# Reading a nanobody interface with a MarR family regulator

The starting design is a 113-residue nanobody that sits against the strands and neighboring loops of a MarR family transcriptional regulator from Coprobacillaceae.

Target: MRESEAVSYIKHINDCLKKRANNSLRKEGLTLMQSHVLLKLQDAPDQRMTFKEIEKDLHVAQSTTAGLLGRLQEKNLIDCCDDPKDKRIKIACLSQKGESHCAQVRHNIAQANRLMVSGLTQEEIDTLADLLSKVYSNLENE

Starting nanobody: DVQLVESGGGLVQPGGSLRLSCAASESKLHRYAMAWYRQGPGEQRELVAVIFSNGSTEYADSVKGRFTISRDNAKNMVYLLMSNLRPEDTAVYYCNRNDRDPWGQGTQVTVSS

This is the structural model for those sequences.
Amino acid sequence: MRESEAVSYIKHINDCLKKRANNSLRKEGLTLMQSHVLLKLQDAPDQRMTFKEIEKDLHVAQSTTAGLLGRLQEKNLIDCCDDPKDKRIKIACLSQKGESHCAQVRHNIAQANRLMVSGLTQEEIDTLADLLSKVYSNLENE
Amino acid sequence: DVQLVESGGGLVQPGGSLRLSCAASESKLHRYAMAWYRQGPGEQRELVAVIFSNGSTEYADSVKGRFTISRDNAKNMVYLLMSNLRPEDTAVYYCNRNDRDPWGQGTQVTVSS
């Protein structure tokens, strides 16, 4: 009974967080997947990844990856070029505008995190994180 | 829709140096990866160097250590410094945004014998 309530809250919380993120990104004309790619590029060495590395990270078809990156390039959020060592390899690099977008996204995430734990003490926040980590570990090991 | 004009080519002896220049009609060149290509007689155009908007670079193995790509965003220019030139470097050299722009006339580099 209480465990089914916990599962329900997890699902509803995730839905709320997705809705907030989508609303923020819609104002910028971006999808969650596009934003995810930009954040991944920000964290990559030299802020660059091959198209193949991005495809692997997204778990989607090559044509879907190429279309997504094309739209990001049209918005000047990334730039792309072939690898001079192997013309079959395409590289995406985060642009300055893309870097500014990532900064805004991280700010919005921080605001959402503060809202989500509003009214909790630090002890309660720590306990929540520990409990969720254990729940996650149970599912990850299966 | 960026018009690109290459210059700086010429005849040079083996071991010599040249600096190629690429002038663009678009003032926002700094937003894009820029690349140098070359095409030798009877060959396909090959990519030899890239500079990304963040300043990082990549080179073809055949030119690494000898060629240096750079940019001057204030002048809206991209450069290719070629050192220790060899006869196999003889080609028409072009700049482009990863094959996105109309190709210019290029600039001929000839390394004598």

Numbering runs sequentially along each chain, not by an antibody scheme. In CDR2, the binder's F52 rests on target R48, C81, I91 and C93, and its E58 forms salt bridges with target R48 and K85. All structures and binding outcomes here are predictions, with no affinity measurements behind them. Each design is compared with the baseline, the best design so far.

## The strand face

Q: Binder A33 packs on target D79, S56 hydrogen-bonds to R48, and N98 contacts C81 and the D82 backbone. What does A33V/S56L/N98L do?

A: It is predicted to impair binding, and no reliable pose emerges. Replacing two hydrogen-bonding side chains with leucines may be costly, but the three effects cannot be separated.

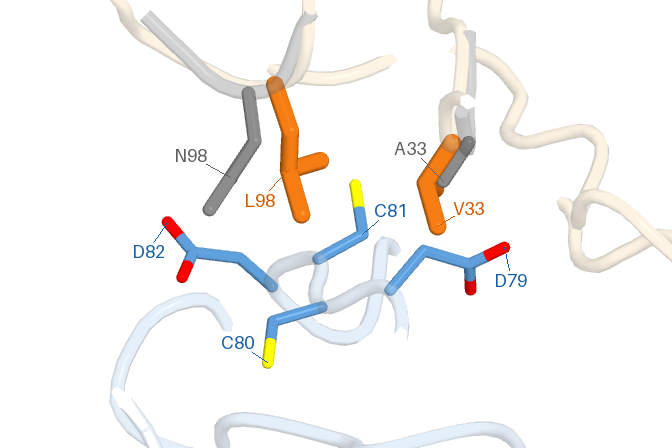
N98L and A33V overlaid on the baseline pose near target D79 to D82, with old side chains gray, new ones orange and target residues blue. In every panel, a dashed line is a polar contact in that particular model; a bond that most other predictions lack is treated as absent in the text.

Q: Binder F52 lies against target R48, C81, I91 and C93. How does F52Y fare?

A: The modelled interface deteriorates, leaving the pose uncertain. Tyrosine adds only a hydroxyl, which may fit poorly on this largely nonpolar patch.

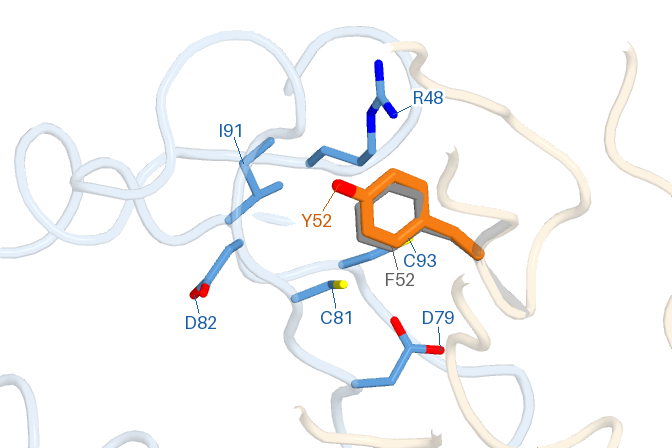
F52Y overlaid on the baseline pose, by target R48, C81, I91 and C93.

Q: Binder D99, in CDR3, has no steady target contact. What follows from D99R?

A: The substitution is computed to be favorable and joins the baseline. R99 only grazes target D82, so the gain may come from replacing a negative charge with a positive one near an acidic stretch.

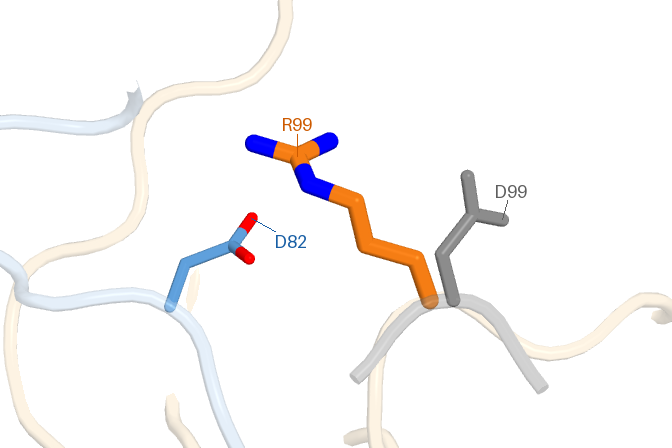
D99R beside target D82.

## CDR2 and the surface around R48

Q: Binder N54 hydrogen-bonds to the target's D46 backbone and packs on C93. What happens with N54T?

A: Predicted binding is strongly impaired, with no dependable pose. In this setting, the shorter, branched threonine may be unable to reproduce asparagine's contacts.

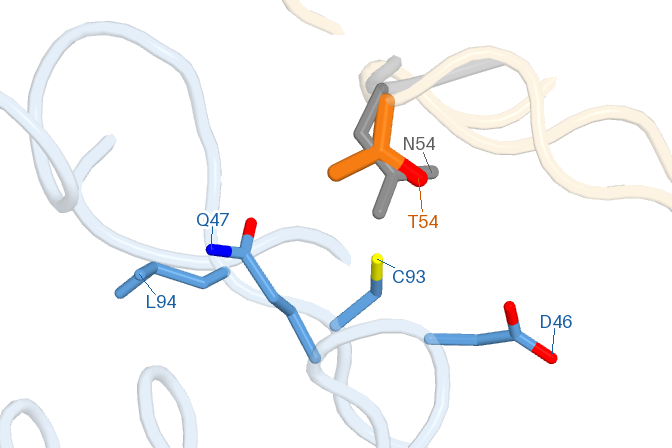
N54T overlaid on the baseline pose, near target D46, Q47 and C93.

Q: What about F52H, at the binder ring that covers target R48, C81, I91 and C93?

A: It is computed to be highly unfavorable, and the binder cannot be placed confidently. Histidine is smaller and more polar, suggesting that this patch needs more than just an aromatic ring.

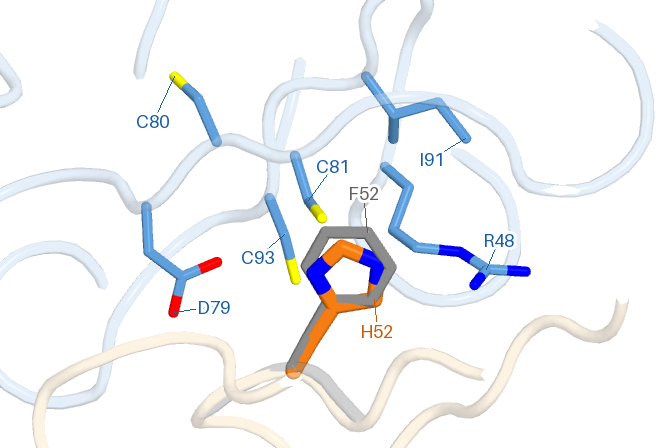
F52H overlaid on the baseline pose, by target R48, C81, I91 and C93.

Q: Binder S56 now just brushes target R48, while E58 pairs with R48 and K85, packs on P84 and lies near D83. What does S56D/E58D do?

A: The modelled interface deteriorates sharply, without a trustworthy pose. Aspartate at 58 may be too short for both salt bridges, and the added charge at 56 may repel target D46.

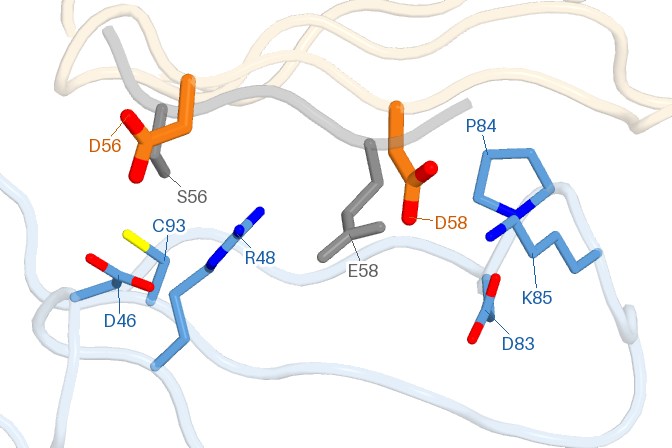
E58D and S56D near target D46, R48, P84 and K85.

Q: Binder V50 packs on target C81 and P84, and E58 bridges R48 and K85. How does V50I/E58Q compare?

A: The pair is predicted to impair binding severely and yields no clear pose. Glutamine keeps glutamate's length but cannot form salt bridges, a plausible cause, although isoleucine could also crowd the interface.

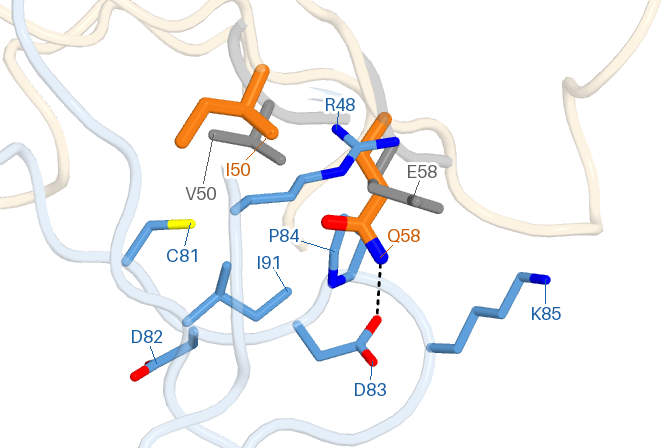
E58Q and V50I near target R48, C81, P84 and K85.

Q: Binder F52 covers the patch around target C93, and N54 bonds to the D46 backbone. What comes of F52L/N54D?

A: The result is computed to be very unfavorable, and the pose is unresolved. Leucine lacks the ring's flat face, while aspartate loses a hydrogen-bond donor and brings negative charge toward D46. Either could be responsible.

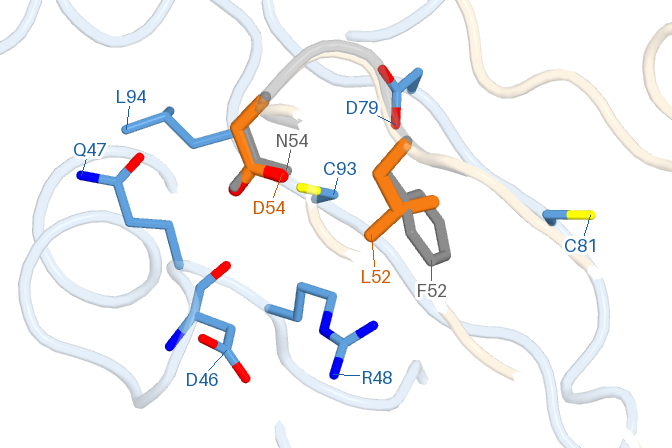
F52L and N54D overlaid on the baseline pose, near target D46, R48, C81 and C93.

## The loops around D79

Q: Binder Y32 lightly touches target N76 and D79, and N98 now only skims C80, C81 and D82. What does Y32D/N98G bring?

A: It is predicted to improve binding and becomes the baseline. D32 grazes target D79, G98 grazes C81, and binder S56 gains packing on D46. Smaller residues may let the loops settle, though these light contacts explain little.

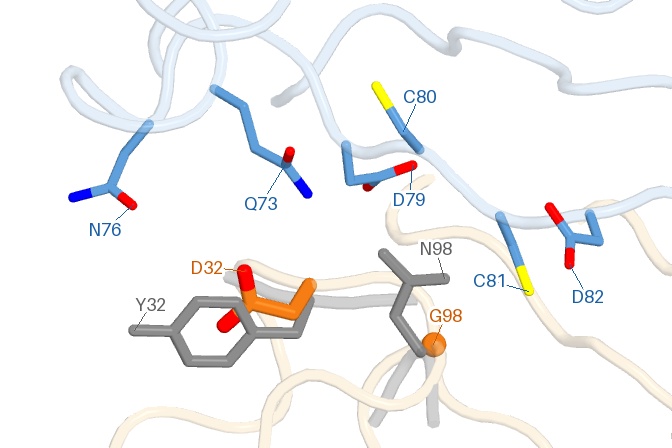
N98G and Y32D near target N76, D79, C81 and D82.

Q: Binder F52 packs around target C93, S53 hydrogen-bonds to D79, and T57 brushes R48. What is the effect of F52I/S53A/T57K?

A: The modelled interface deteriorates greatly, and no pose is convincing. Losing the ring, losing serine's hydroxyl and adding a positive charge near R48 are all possible causes.

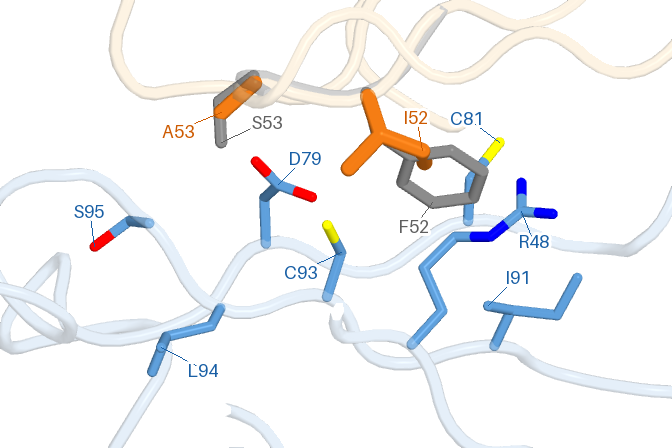
F52I and S53A overlaid on the baseline pose, near target R48, D79, C81 and C93.

Q: Binder H30 has no steady contact, A33 packs on target D79, and N54 contacts the D46 backbone and C93. How does H30V/A33L/N54T fare?

A: The combination is computed to be favorable and is carried forward. V30 stays clear of the target, L33 spans D79, C81 and C93, and T54 hydrogen-bonds to D46 and packs on D46 and Q47. Binder D32 gains contacts with S95 and Q96 but sits near the like charge of D79. Meanwhile F52 leaves C81, and S53 loses its bonds to D79.

N54T alone was unfavorable in an earlier baseline, so context matters. Leucine may supply packing that lets CDR2 shift, but no single substitution can take the credit.

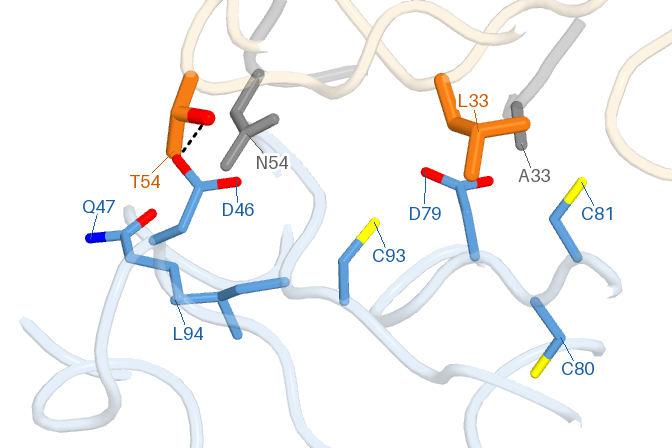
A33L and N54T near target D46, Q47, D79, C81 and C93.

Q: Binder D32 contacts target S95 and Q96, T54 bonds to D46, and G98 skims C80 and C81. What does D32Y/T54D/G98N do?

A: Predicted binding is badly impaired, with no secure pose. The bulk restored at 32 and 98 may no longer fit, and D54 may repel target D46.

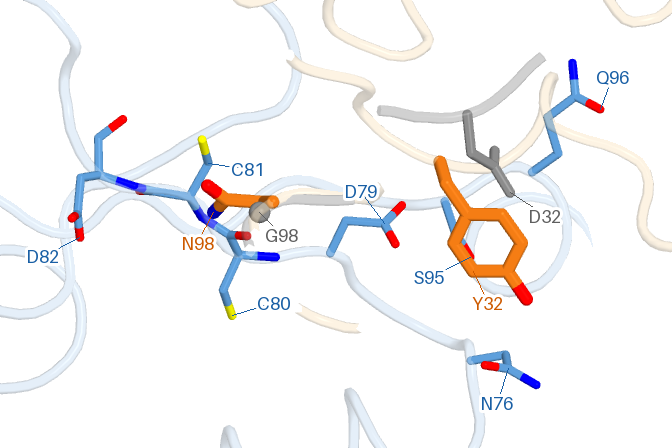
D32Y and G98N overlaid on the baseline pose, near target D79, C81, S95 and Q96.

## CDR3 and the edges of the site

Q: Binder A35 and G98 graze target C81, G98 also skims C80, and R100 hydrogen-bonds to N76 and the Q73 backbone. What about A35M/G98L/R100Y?

A: This design is computed to be strongly unfavorable, and its placement is unclear. Enlarging two small residues beside the target strand may cause crowding, though the loss of arginine could contribute.

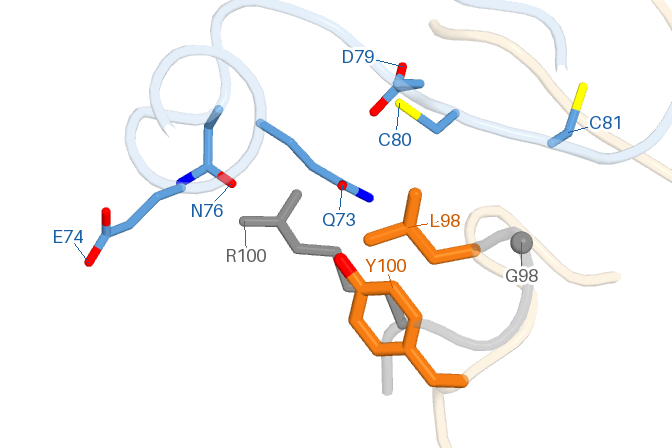
R100Y and G98L near target Q73, N76, C80 and C81.

Q: Binder G98 makes only glancing contact with target C80 and C81. How does G98E compare?

A: The modelled interface deteriorates. Yet E98 hydrogen-bonds to target Q73 and the C80 backbone, binder R97 pairs with D79, and F52 regains C81 as L47 loses it. Extra contacts need not help: their benefit may be outweighed by added bulk and charge near target D79 and D82.

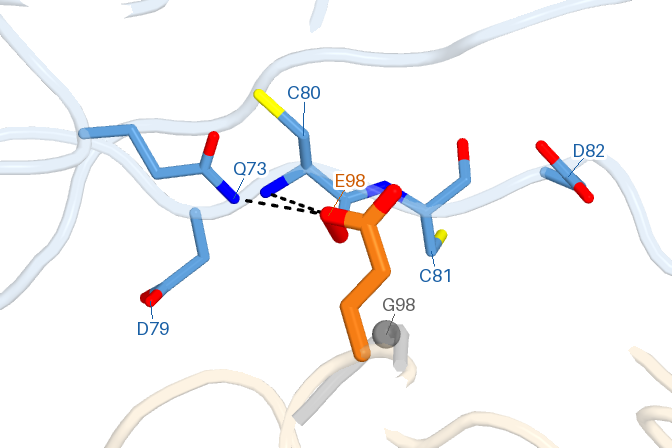
G98E near target Q73, D79, C80 and D82.

Q: Binder S56 now hydrogen-bonds to target D46. What follows from S56K?

A: It is predicted to impair binding. K56 forms a salt bridge with target D46, and binder R99 forms one with D82, but the lysine also approaches positive R48. Binder L33 loses C93, S53 its bond to the L94 backbone, and T54 its bond to D46. A small neutral residue seems better suited between these opposite charges.

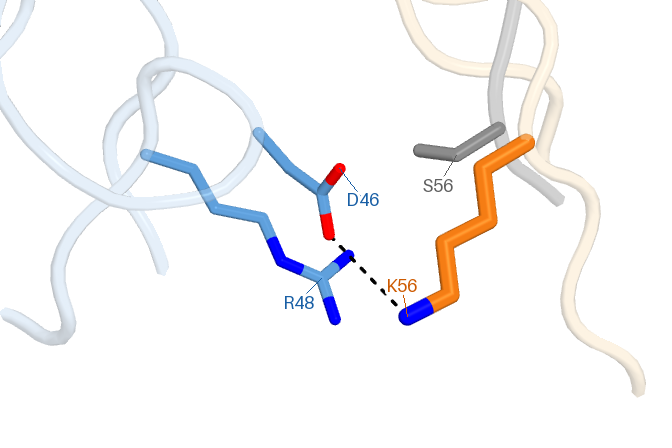
S56K beside target D46 and R48.

Q: Binder R100 packs on target Q73 and hydrogen-bonds to its backbone and to N76. What does R100S do?

A: Predicted binding is essentially unchanged, and the baseline keeps R100. Serine only brushes Q73, and binder L47 loses C81 and D82, while R97 pairs with D79 and F52 regains C81. These shifts may offset one another.

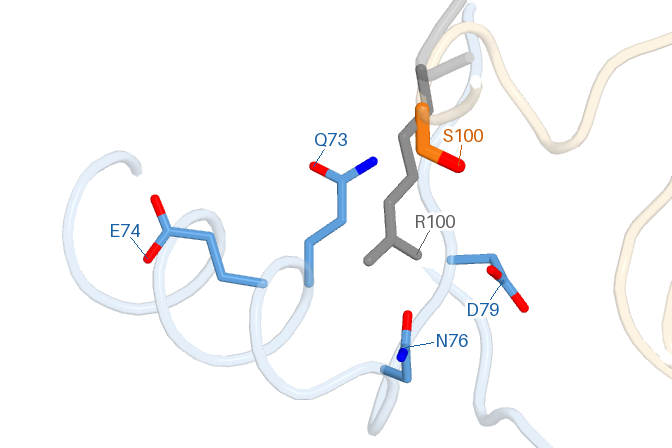
R100S near target Q73, N76 and D79.

Q: Binder F52 packs on target R48 and C93, while T54 and S56 both bond to D46. How does F52Q/T54R/S56K fare?

A: It is computed to be markedly unfavorable. Q52 retains only R48, K56 merely packs on D46, and R54 hydrogen-bonds to Q47 and pairs with target E99. The new bonds apparently cannot make up for the lost C93 packing and D46 hydrogen bonds.

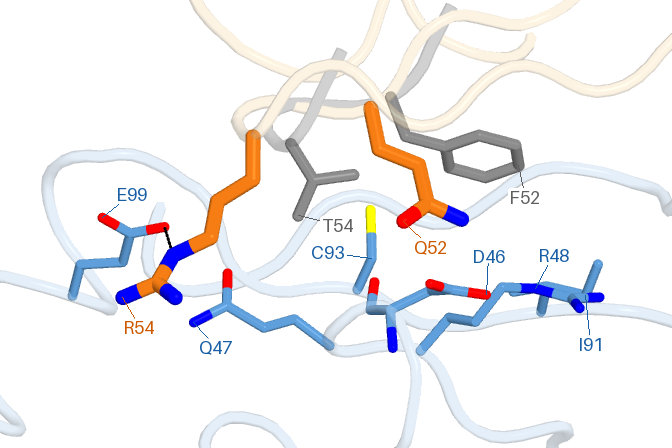
F52Q and T54R near target D46, Q47, R48, C93 and E99.

Q: Binder R31 packs on target Q96. What is the effect of R31L?

A: The modelled interface is about as good as before, and R31 stays. Leucine makes no steady contact, suggesting that this peripheral packing contributes little.

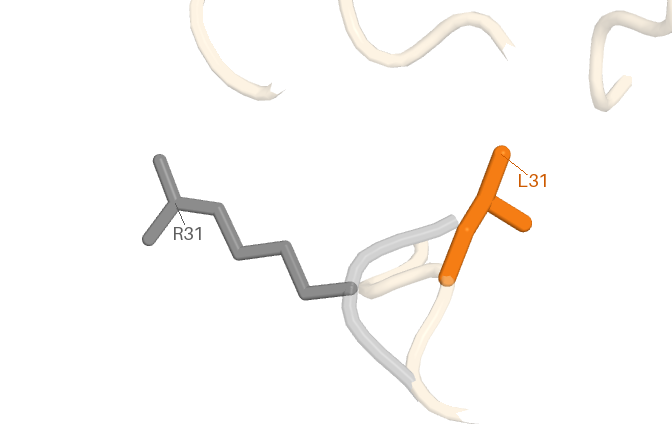
R31L with the baseline binder overlaid on the new pose, and no target residue close enough to draw.

## The whole interface

The best design carries H30V/Y32D/A33L/N54T/N98G/D99R. It is predicted to bind far better than the start, with moderate confidence in the modelled interface.

Final nanobody: DVQLVESGGGLVQPGGSLRLSCAASESKLVRDLMAWYRQGPGEQRELVAVIFSTGSTEYADSVKGRFTISRDNAKNMVYLLMSNLRPEDTAVYYCNRGRRDPWGQGTQVTVSS

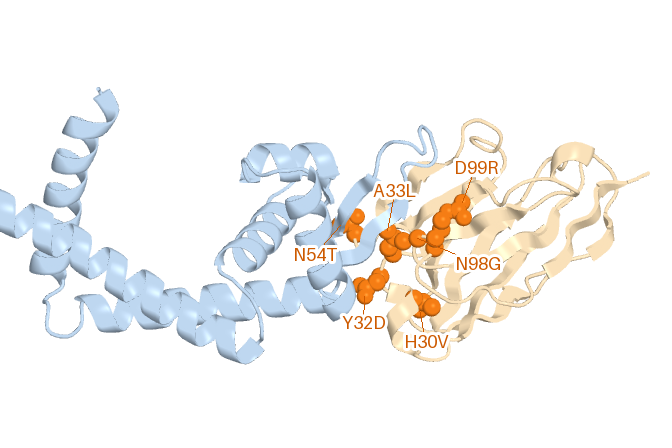
The final complex, with the target pale blue, the binder pale orange and side chains that differ from the start as orange spheres.

The predictions favor nonpolar cover for the target's strands: binder F52 on R48 and C93, L33 across D79, C81 and C93, and L47 and V50 against P84. Every design that replaces F52 is unfavorable. Binder E58 offers a long acidic side chain to target R48 and K85, although its replacements were tested only in pairs.

Around that core, the predictions favor small polar residues: S53 at the target's L94 backbone, S56 and, in the final context, T54 at D46, and D32 beside S95 and Q96. They also favor glycine at binder position 98 and arginine over aspartate at 99, while 31 and 100 tolerate the single substitutions tried. They argue against polar rings at 52, charges at 54 or 56, and bulk or negative charge at 98, even when new hydrogen bonds or salt bridges appear.